Engineer: The target is L antigen family member 3, from Apocrita: MSTFSVNLSIPFPSKREAEIAYQVLIVDKEPSRGSITKKLTLDNNLLQILICGTEARKVRVALTSFFDNLILVTETMQLLGPPVPTYNYY

The starting binder is this nanobody, numbered sequentially along its chain: EVQLVESGGGLVQPGGSLTLSCAASGFTFSLYDMAWYRQAPGKKRELVAFIISPGLTYYMDSVKGRFTISRDNAKNSVYLQMNSLRAEDTAVYYCAAANRRRLEASWGQGTLVTVSS

Here is the predicted structure of the unmutated complex.
Amino acid sequence: MSTFSVNLSIPFPSKREAEIAYQVLIVDKEPSRGSITKKLTLDNNLLQILICGTEARKVRVALTSFFDNLILVTETMQLLGPPVPTYNYY
Amino acid sequence: EVQLVESGGGLVQPGGSLTLSCAASGFTFSLYDMAWYRQAPGKKRELVAFIISPGLTYYMDSVKGRFTISRDNAKNSVYLQMNSLRAEDTAVYYCAAANRRRLEASWGQGTLVTVSS
Repeated sequence: MSTFSVNLSIPFPSKREAEIAYQVLIVDKEPSRGSITKKLTLDNNLLQILICGTEARKVRVALTSFFDNLILVTETMQLLGPPVPTYNYY
Repeated sequence: EVQLVESGGGLVQPGGSLTLSCAASGFTFSLYDMAWYRQAPGKKRELVAFIISPGLTYYMDSVKGRFTISRDNAKNSVYLQMNSLRAEDTAVYYCAAANRRRLEASWGQGTLVTVSS
């Protein structure tokens, strides 16, 4: 049987930002009936995700959901992030 | 114009509880991500928690399990439930709101929480 997999390594500007993204995204739940394995790991400033499954369609859906949430988290951190927020306005 | 008004701060004994509230006005609240920051005297302002949606929340390590951030879009409010308070939680707590579409953020004036015997 074929296994479909996606492996990504996403660099963050700092370890702290990667840790925040990891803590938010690790609680993202998979559909219970999918044969999808999602493994999220943190290596310093690199957020690493492996998504595996036996159906390409389900892997694509899981990947899309991950990116949607990642974009939301990274944009929120950009606006609310480090301790001197006044320089974050443009 | 976005306005954020914090309330619920005060003096509380160690081990006690407080609920901070932040009332928001001047924008479509549901489009905003909400956060709480705190700053103790002589320390850097630090992110305590943020909420994008019920499933996308963050807590700093030292408050995880003790603090809960929540939002009520019908009341245009965000809350920080603080339990098992410690002396090191003493700080001014700030509500913040971010609009990712307009790339802007707004801050409240802060509410003081003092944890002391």

Analyst: All structures and binding outcomes here are computed rather than measured.

Engineer: What is the expected outcome of L103→R/A105→V, in the binder's CDR3?

Analyst: Binding is likely improved over the starting design, so this becomes the reference. R103 largely gives up the leucine's packing on target L79, but V105 settles against that residue, which alanine only grazed. Binder A35 and F50 gain contact with target L80, while binder Y37 loses a hydrogen bond to the target's G81 backbone. Better coverage of the two target leucines may explain the gain, though neither mutation is tested alone.

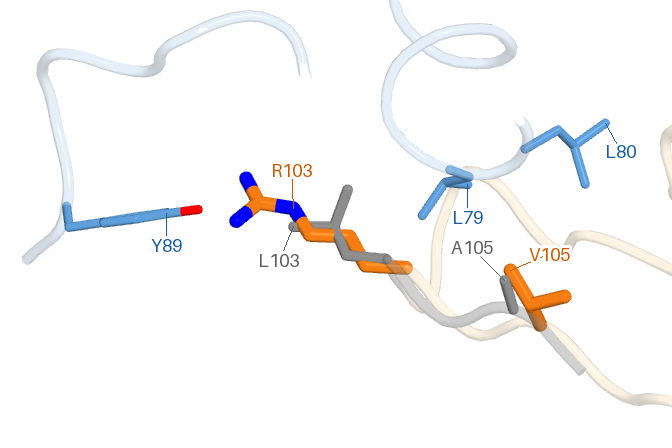
L103→R/A105→V near target L79, L80 and Y89, with old side chains gray, new ones orange and target residues blue. These views use one predicted model apiece and draw its polar contacts as dashes; a bond that most other predictions lack is treated as absent in the text.

Engineer: Is the nanobody a worse binder after F50→S, in CDR2?

Analyst: Yes, it is predicted to bind worse. The phenylalanine ring lies against target I20, V24, T76 and L80, and with serine no reliable binding arrangement emerges. A small polar side chain probably leaves this mostly hydrophobic patch unfilled.

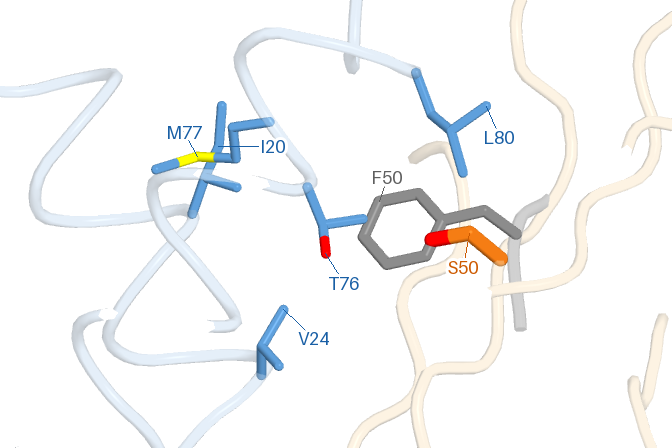
F50→S with target I20, V24, T76, M77 and L80.

Engineer: Does F50→D/I52→R improve recognition of the target?

Analyst: No, predicted recognition worsens sharply, and the binder's placement becomes uncertain. Besides removing the ring, this replaces a CDR2 isoleucine that rests on target L72, V73 and T76. Burying two charges against such a surface is probably costly.

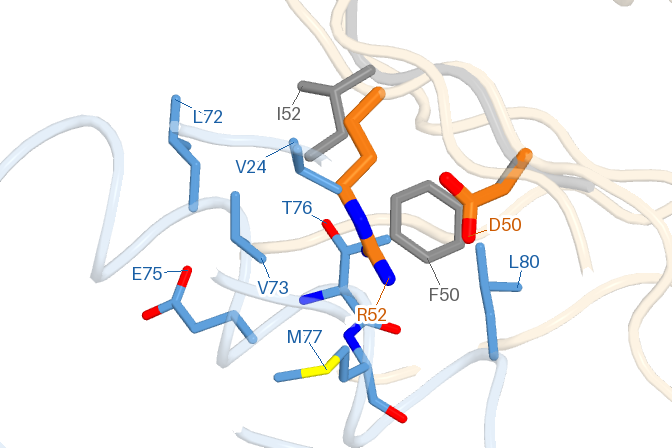
F50→D/I52→R laid onto the reference pose, with target V24, L72, V73, T76 and L80.

Engineer: How should Y58→L/E104→I compare with the reference?

Analyst: Binding is likely much impaired. In CDR2, Y58 lies across target I20, Q23 and V24, whereas E104 in CDR3 only brushes target L79. The tyrosine has more contacts to lose, but without a dependable structure for the variant, either mutation could be responsible.

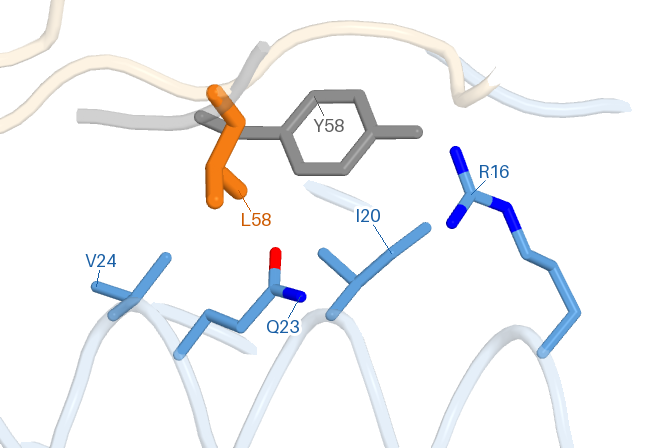
Y58→L with target R16, I20, Q23 and V24.

Engineer: Does I52→V/R100→K make it a worse binder?

Analyst: Yes, modelled binding is weaker. The shorter valine keeps target T76 but no longer reaches L72 or V73. In CDR3, lysine stays against target E75 and L79 and hydrogen-bonds to the L72 backbone, but loses arginine's salt bridge to E75 and its packing on L72 and T76. Even conservative mutations seem to cost useful reach here.

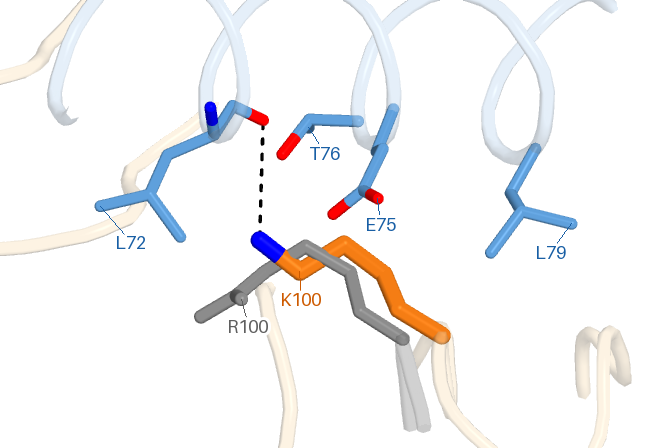
R100→K with target L72, E75, T76 and L79.

Engineer: Is recognition better with I52→Y/Y59→S, both in CDR2?

Analyst: No, it is expected to worsen, and no convincing complex forms in the prediction. A bulky tyrosine may not fit where isoleucine meets target L72, V73 and T76. Binder Y59 hardly reaches target Q23, though replacing it could affect the nanobody's own structure.

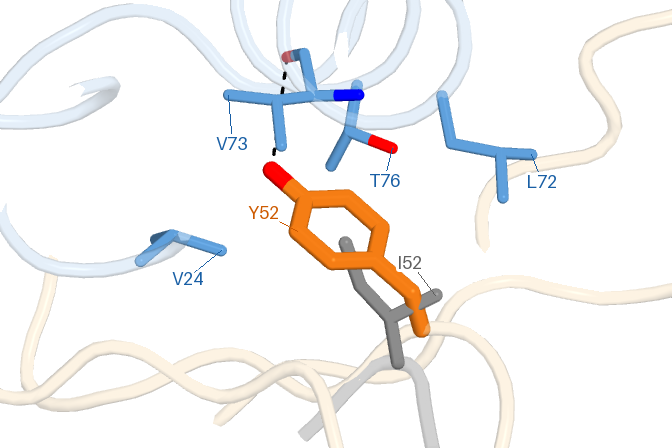
I52→Y with target V24, L72, V73 and T76.

Engineer: What is the forecast for I52→R/L56→V?

Analyst: Binding is likely far weaker than the reference's, with no clear binding geometry. Arginine brings charge to the isoleucine's largely nonpolar site, and valine shortens a CDR2 side chain that leans on target V24 and N69. Both plausibly contribute.

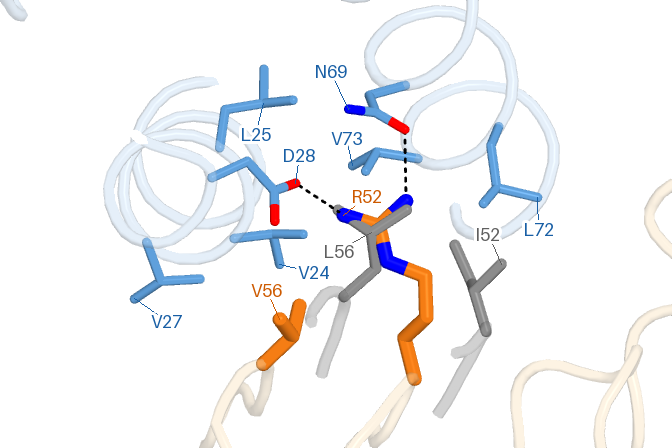
I52→R/L56→V with target V24, N69, L72, V73 and their neighbours.

Engineer: Is binding any worse after S53→T/P54→N?

Analyst: No, it is predicted to be better, and this becomes the reference. Neither original CDR2 residue holds a steady contact, nor does T53. N54, however, hydrogen-bonds to target N69 and rests against L72, while binder L47 gains contact with target G81. The pairing of two amides is an appealing explanation, though T53 could help by shaping the loop.

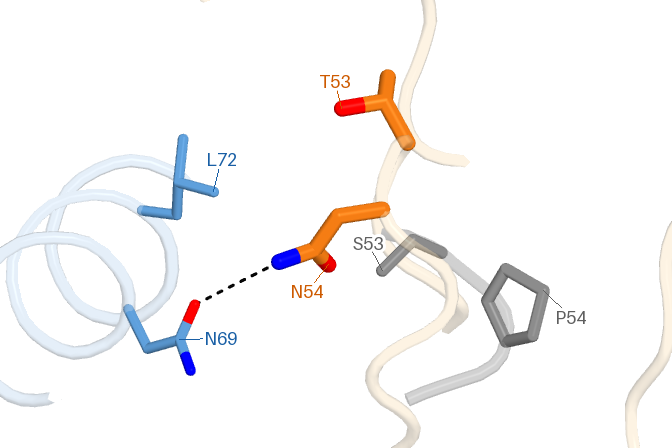
S53→T/P54→N with target N69 and L72, the old binder laid onto the new pose.

Engineer: Does D33→Y/F50→E confer better recognition?

Analyst: No, computed recognition is far worse, and the binder cannot be placed reliably. D33, in CDR1, hydrogen-bonds to target T76, a link that a much larger tyrosine is unlikely to reproduce. Glutamate meanwhile puts charge where F50 covers hydrophobic target residues such as I20 and L80.

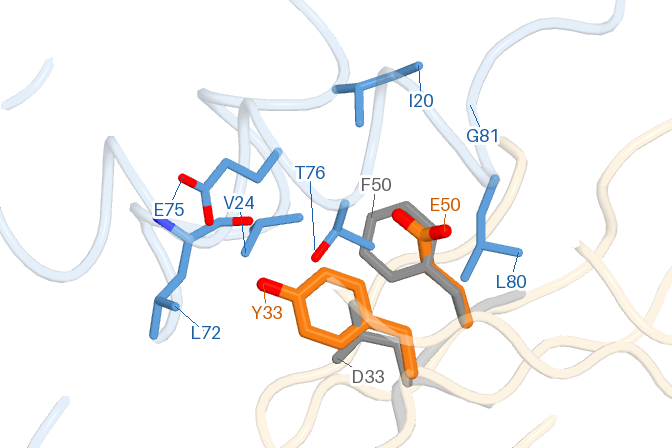
D33→Y/F50→E laid onto the reference pose, with target I20, V24, T76 and L80.

Engineer: What outcome is expected from N54→R/L56→V?

Analyst: Binding is likely severely impaired. Both original residues touch target N69, with the asparagine also meeting L72 and the leucine V24. The variant has no trustworthy pose, so disruption of that cluster is only an inference.

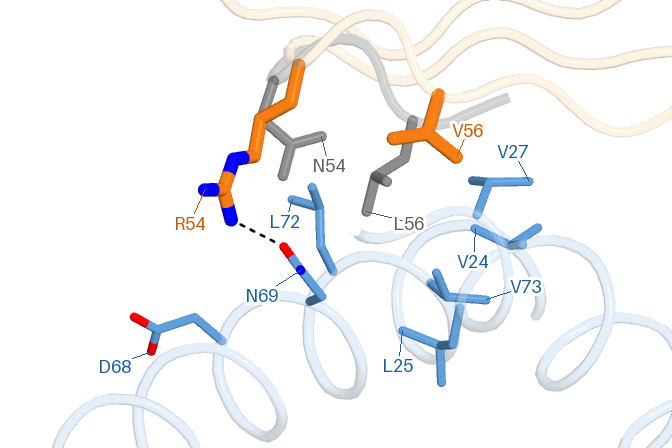
N54→R/L56→V with target V24, D68, N69, L72 and nearby residues.

Engineer: Does it bind worse than the reference with T57→F/R100→W?

Analyst: Yes, according to the prediction. Tryptophan still lies against target E75 and L79 but cannot form the salt bridge. In CDR2, F57 reaches target V27, where threonine only skimmed Q23 and V24. Binder K64 gains a hydrogen bond to target Q23, and binder L47 leaves target G81. The lost charge pair may outweigh the additions.

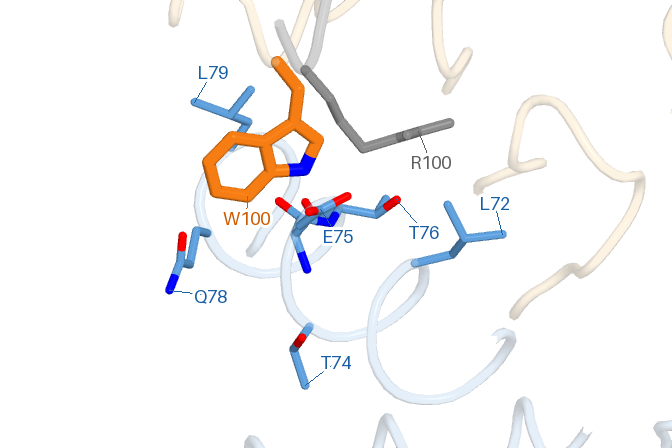
R100→W with target L72, E75, T76, Q78 and L79.

Engineer: Does Y58→A improve recognition?

Analyst: Yes, predicted recognition improves greatly, making this the reference. Tyrosine hydrogen-bonds to target R16 and covers I20, Q23 and V24; alanine keeps I20 and picks up P83. Binder F50 loses target V24, but in the framework E46 now meets target V84, and L47 meets target L80 and P82. Removing bulk seems to let the framework settle against the target's loop. Leucine, tried earlier alongside E104→I, may still be too large for that.

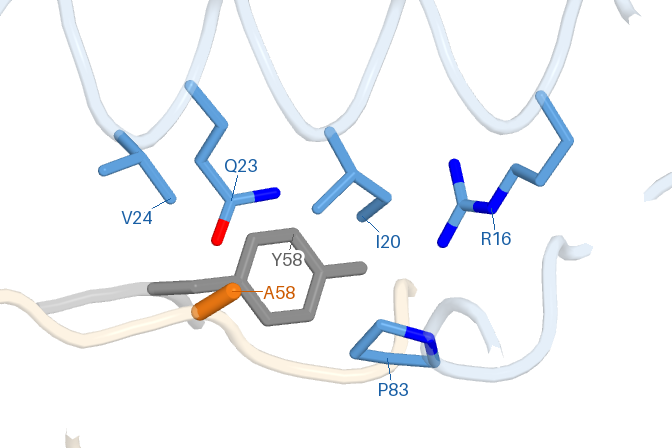
Y58→A with target R16, I20, Q23, V24 and P83.

Engineer: How is T57→N/R103→S expected to fare?

Analyst: Binding is likely comparable, so the reference stays. Before and after, binder position 57 only grazes target V24, and position 103 target L79, which may explain the tolerance. Binder F50 trades target L80 for V24, and binder N54 slips off target L72, with no evident net effect.

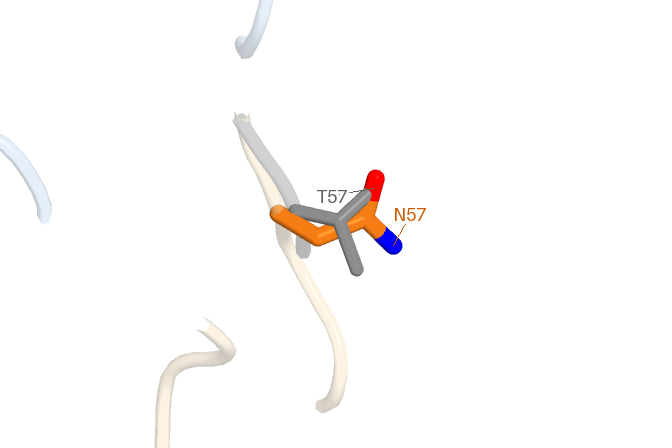
T57→N, with no target residue close enough to draw.

Engineer: Is it a poorer binder after N54→P/V105→P?

Analyst: Yes, it is predicted to bind far worse, with no well-defined complex. Restoring proline at 54 removes the side chain that bonds to target N69 and touches L72. Proline at 105 replaces a valine lying on target L79 and L80, and may also distort the CDR3 backbone.

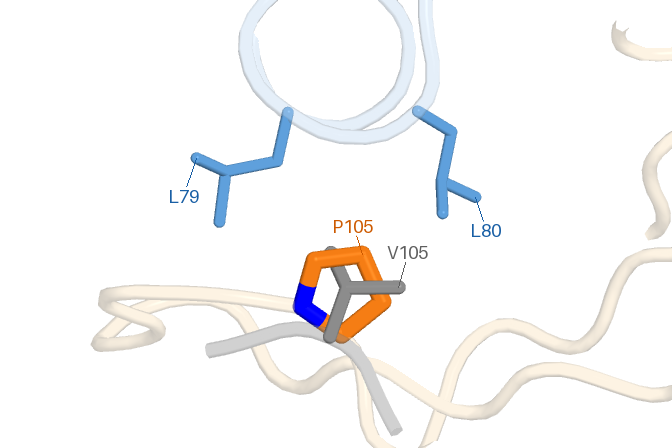
V105→P with target L79 and L80.

Engineer: Is the target recognized better with A58→Y/R100→T?

Analyst: No, modelled recognition is much worse. Tyrosine regains its hydrogen bond to target R16 and its old packing, but binder E46 loses target V84, and binder L47 loses target L80 and G81. That supports the idea that bulk at 58 holds the framework away. Threonine touches target E75 and L79 without the salt bridge, which may add to the loss.

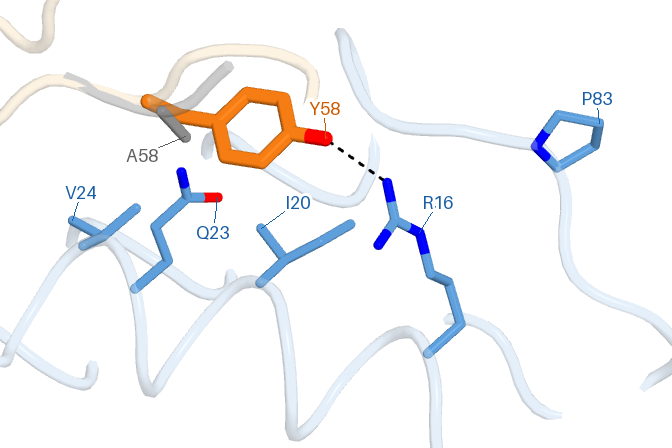
A58→Y with target R16, I20, Q23, V24 and P83.

Engineer: What is the expected effect of N99→D, in CDR3?

Analyst: Binding is likely about the same, and the mutation is not kept. Either side chain makes only glancing contact with target L79, so the added charge apparently has little to act on.

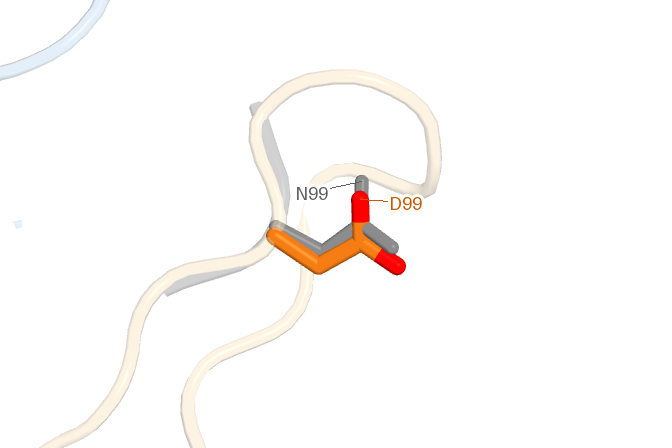
N99→D, with no target residue near enough to show.

Engineer: Which design comes out best overall?

Analyst: The one carrying S53→T/P54→N/Y58→A/L103→R/A105→V. It is predicted to bind far better than the start, with a confidently modelled interface: EVQLVESGGGLVQPGGSLTLSCAASGFTFSLYDMAWYRQAPGKKRELVAFIITNGLTAYMDSVKGRFTISRDNAKNSVYLQMNSLRAEDTAVYYCAAANRRRREVSWGQGTLVTVSS

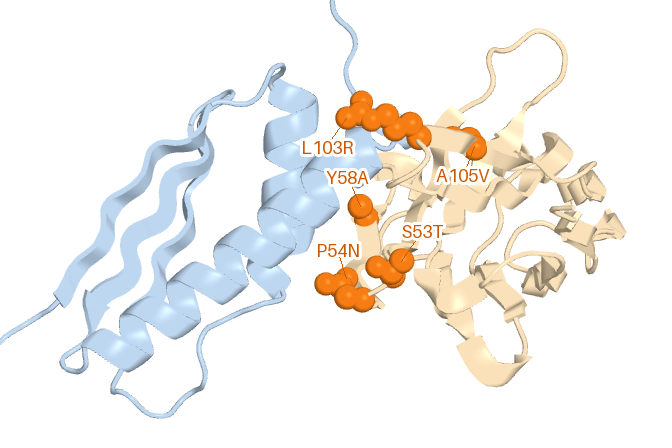
The whole final complex, target pale blue and binder pale orange, with side chains that differ from the start as orange spheres.

Engineer: So what does this target want from a binder?

Analyst: The predictions favor a hydrophobic core against its helices. Binder F50 supplies an aromatic ring over target I20, V73, T76, M77 and L80, with binder I52 and L56 as aliphatic neighbours. Binder A35, Y37, A98 and V105 together cover target L79 and L80.

Around that core, they favor matched polar partners: binder D33 for target T76, binder N54 for target N69, and binder R100 for target E75. They also favor a small residue at binder position 58, the one gain traced to a single mutation. With alanine there, framework residues E46, L47, M60 and D61 lie along the target loop from G81 to T86, and D61 forms a salt bridge with target R16.

They disfavor polar or charged replacements for binder F50, resizing or charging I52, shortening L56, bulk at 58, proline at 105 and losing the R100 salt bridge, though most of that evidence comes from paired mutations. Binder positions 57, 99 and 103 sit at the edge and appear to tolerate the polar replacements tried.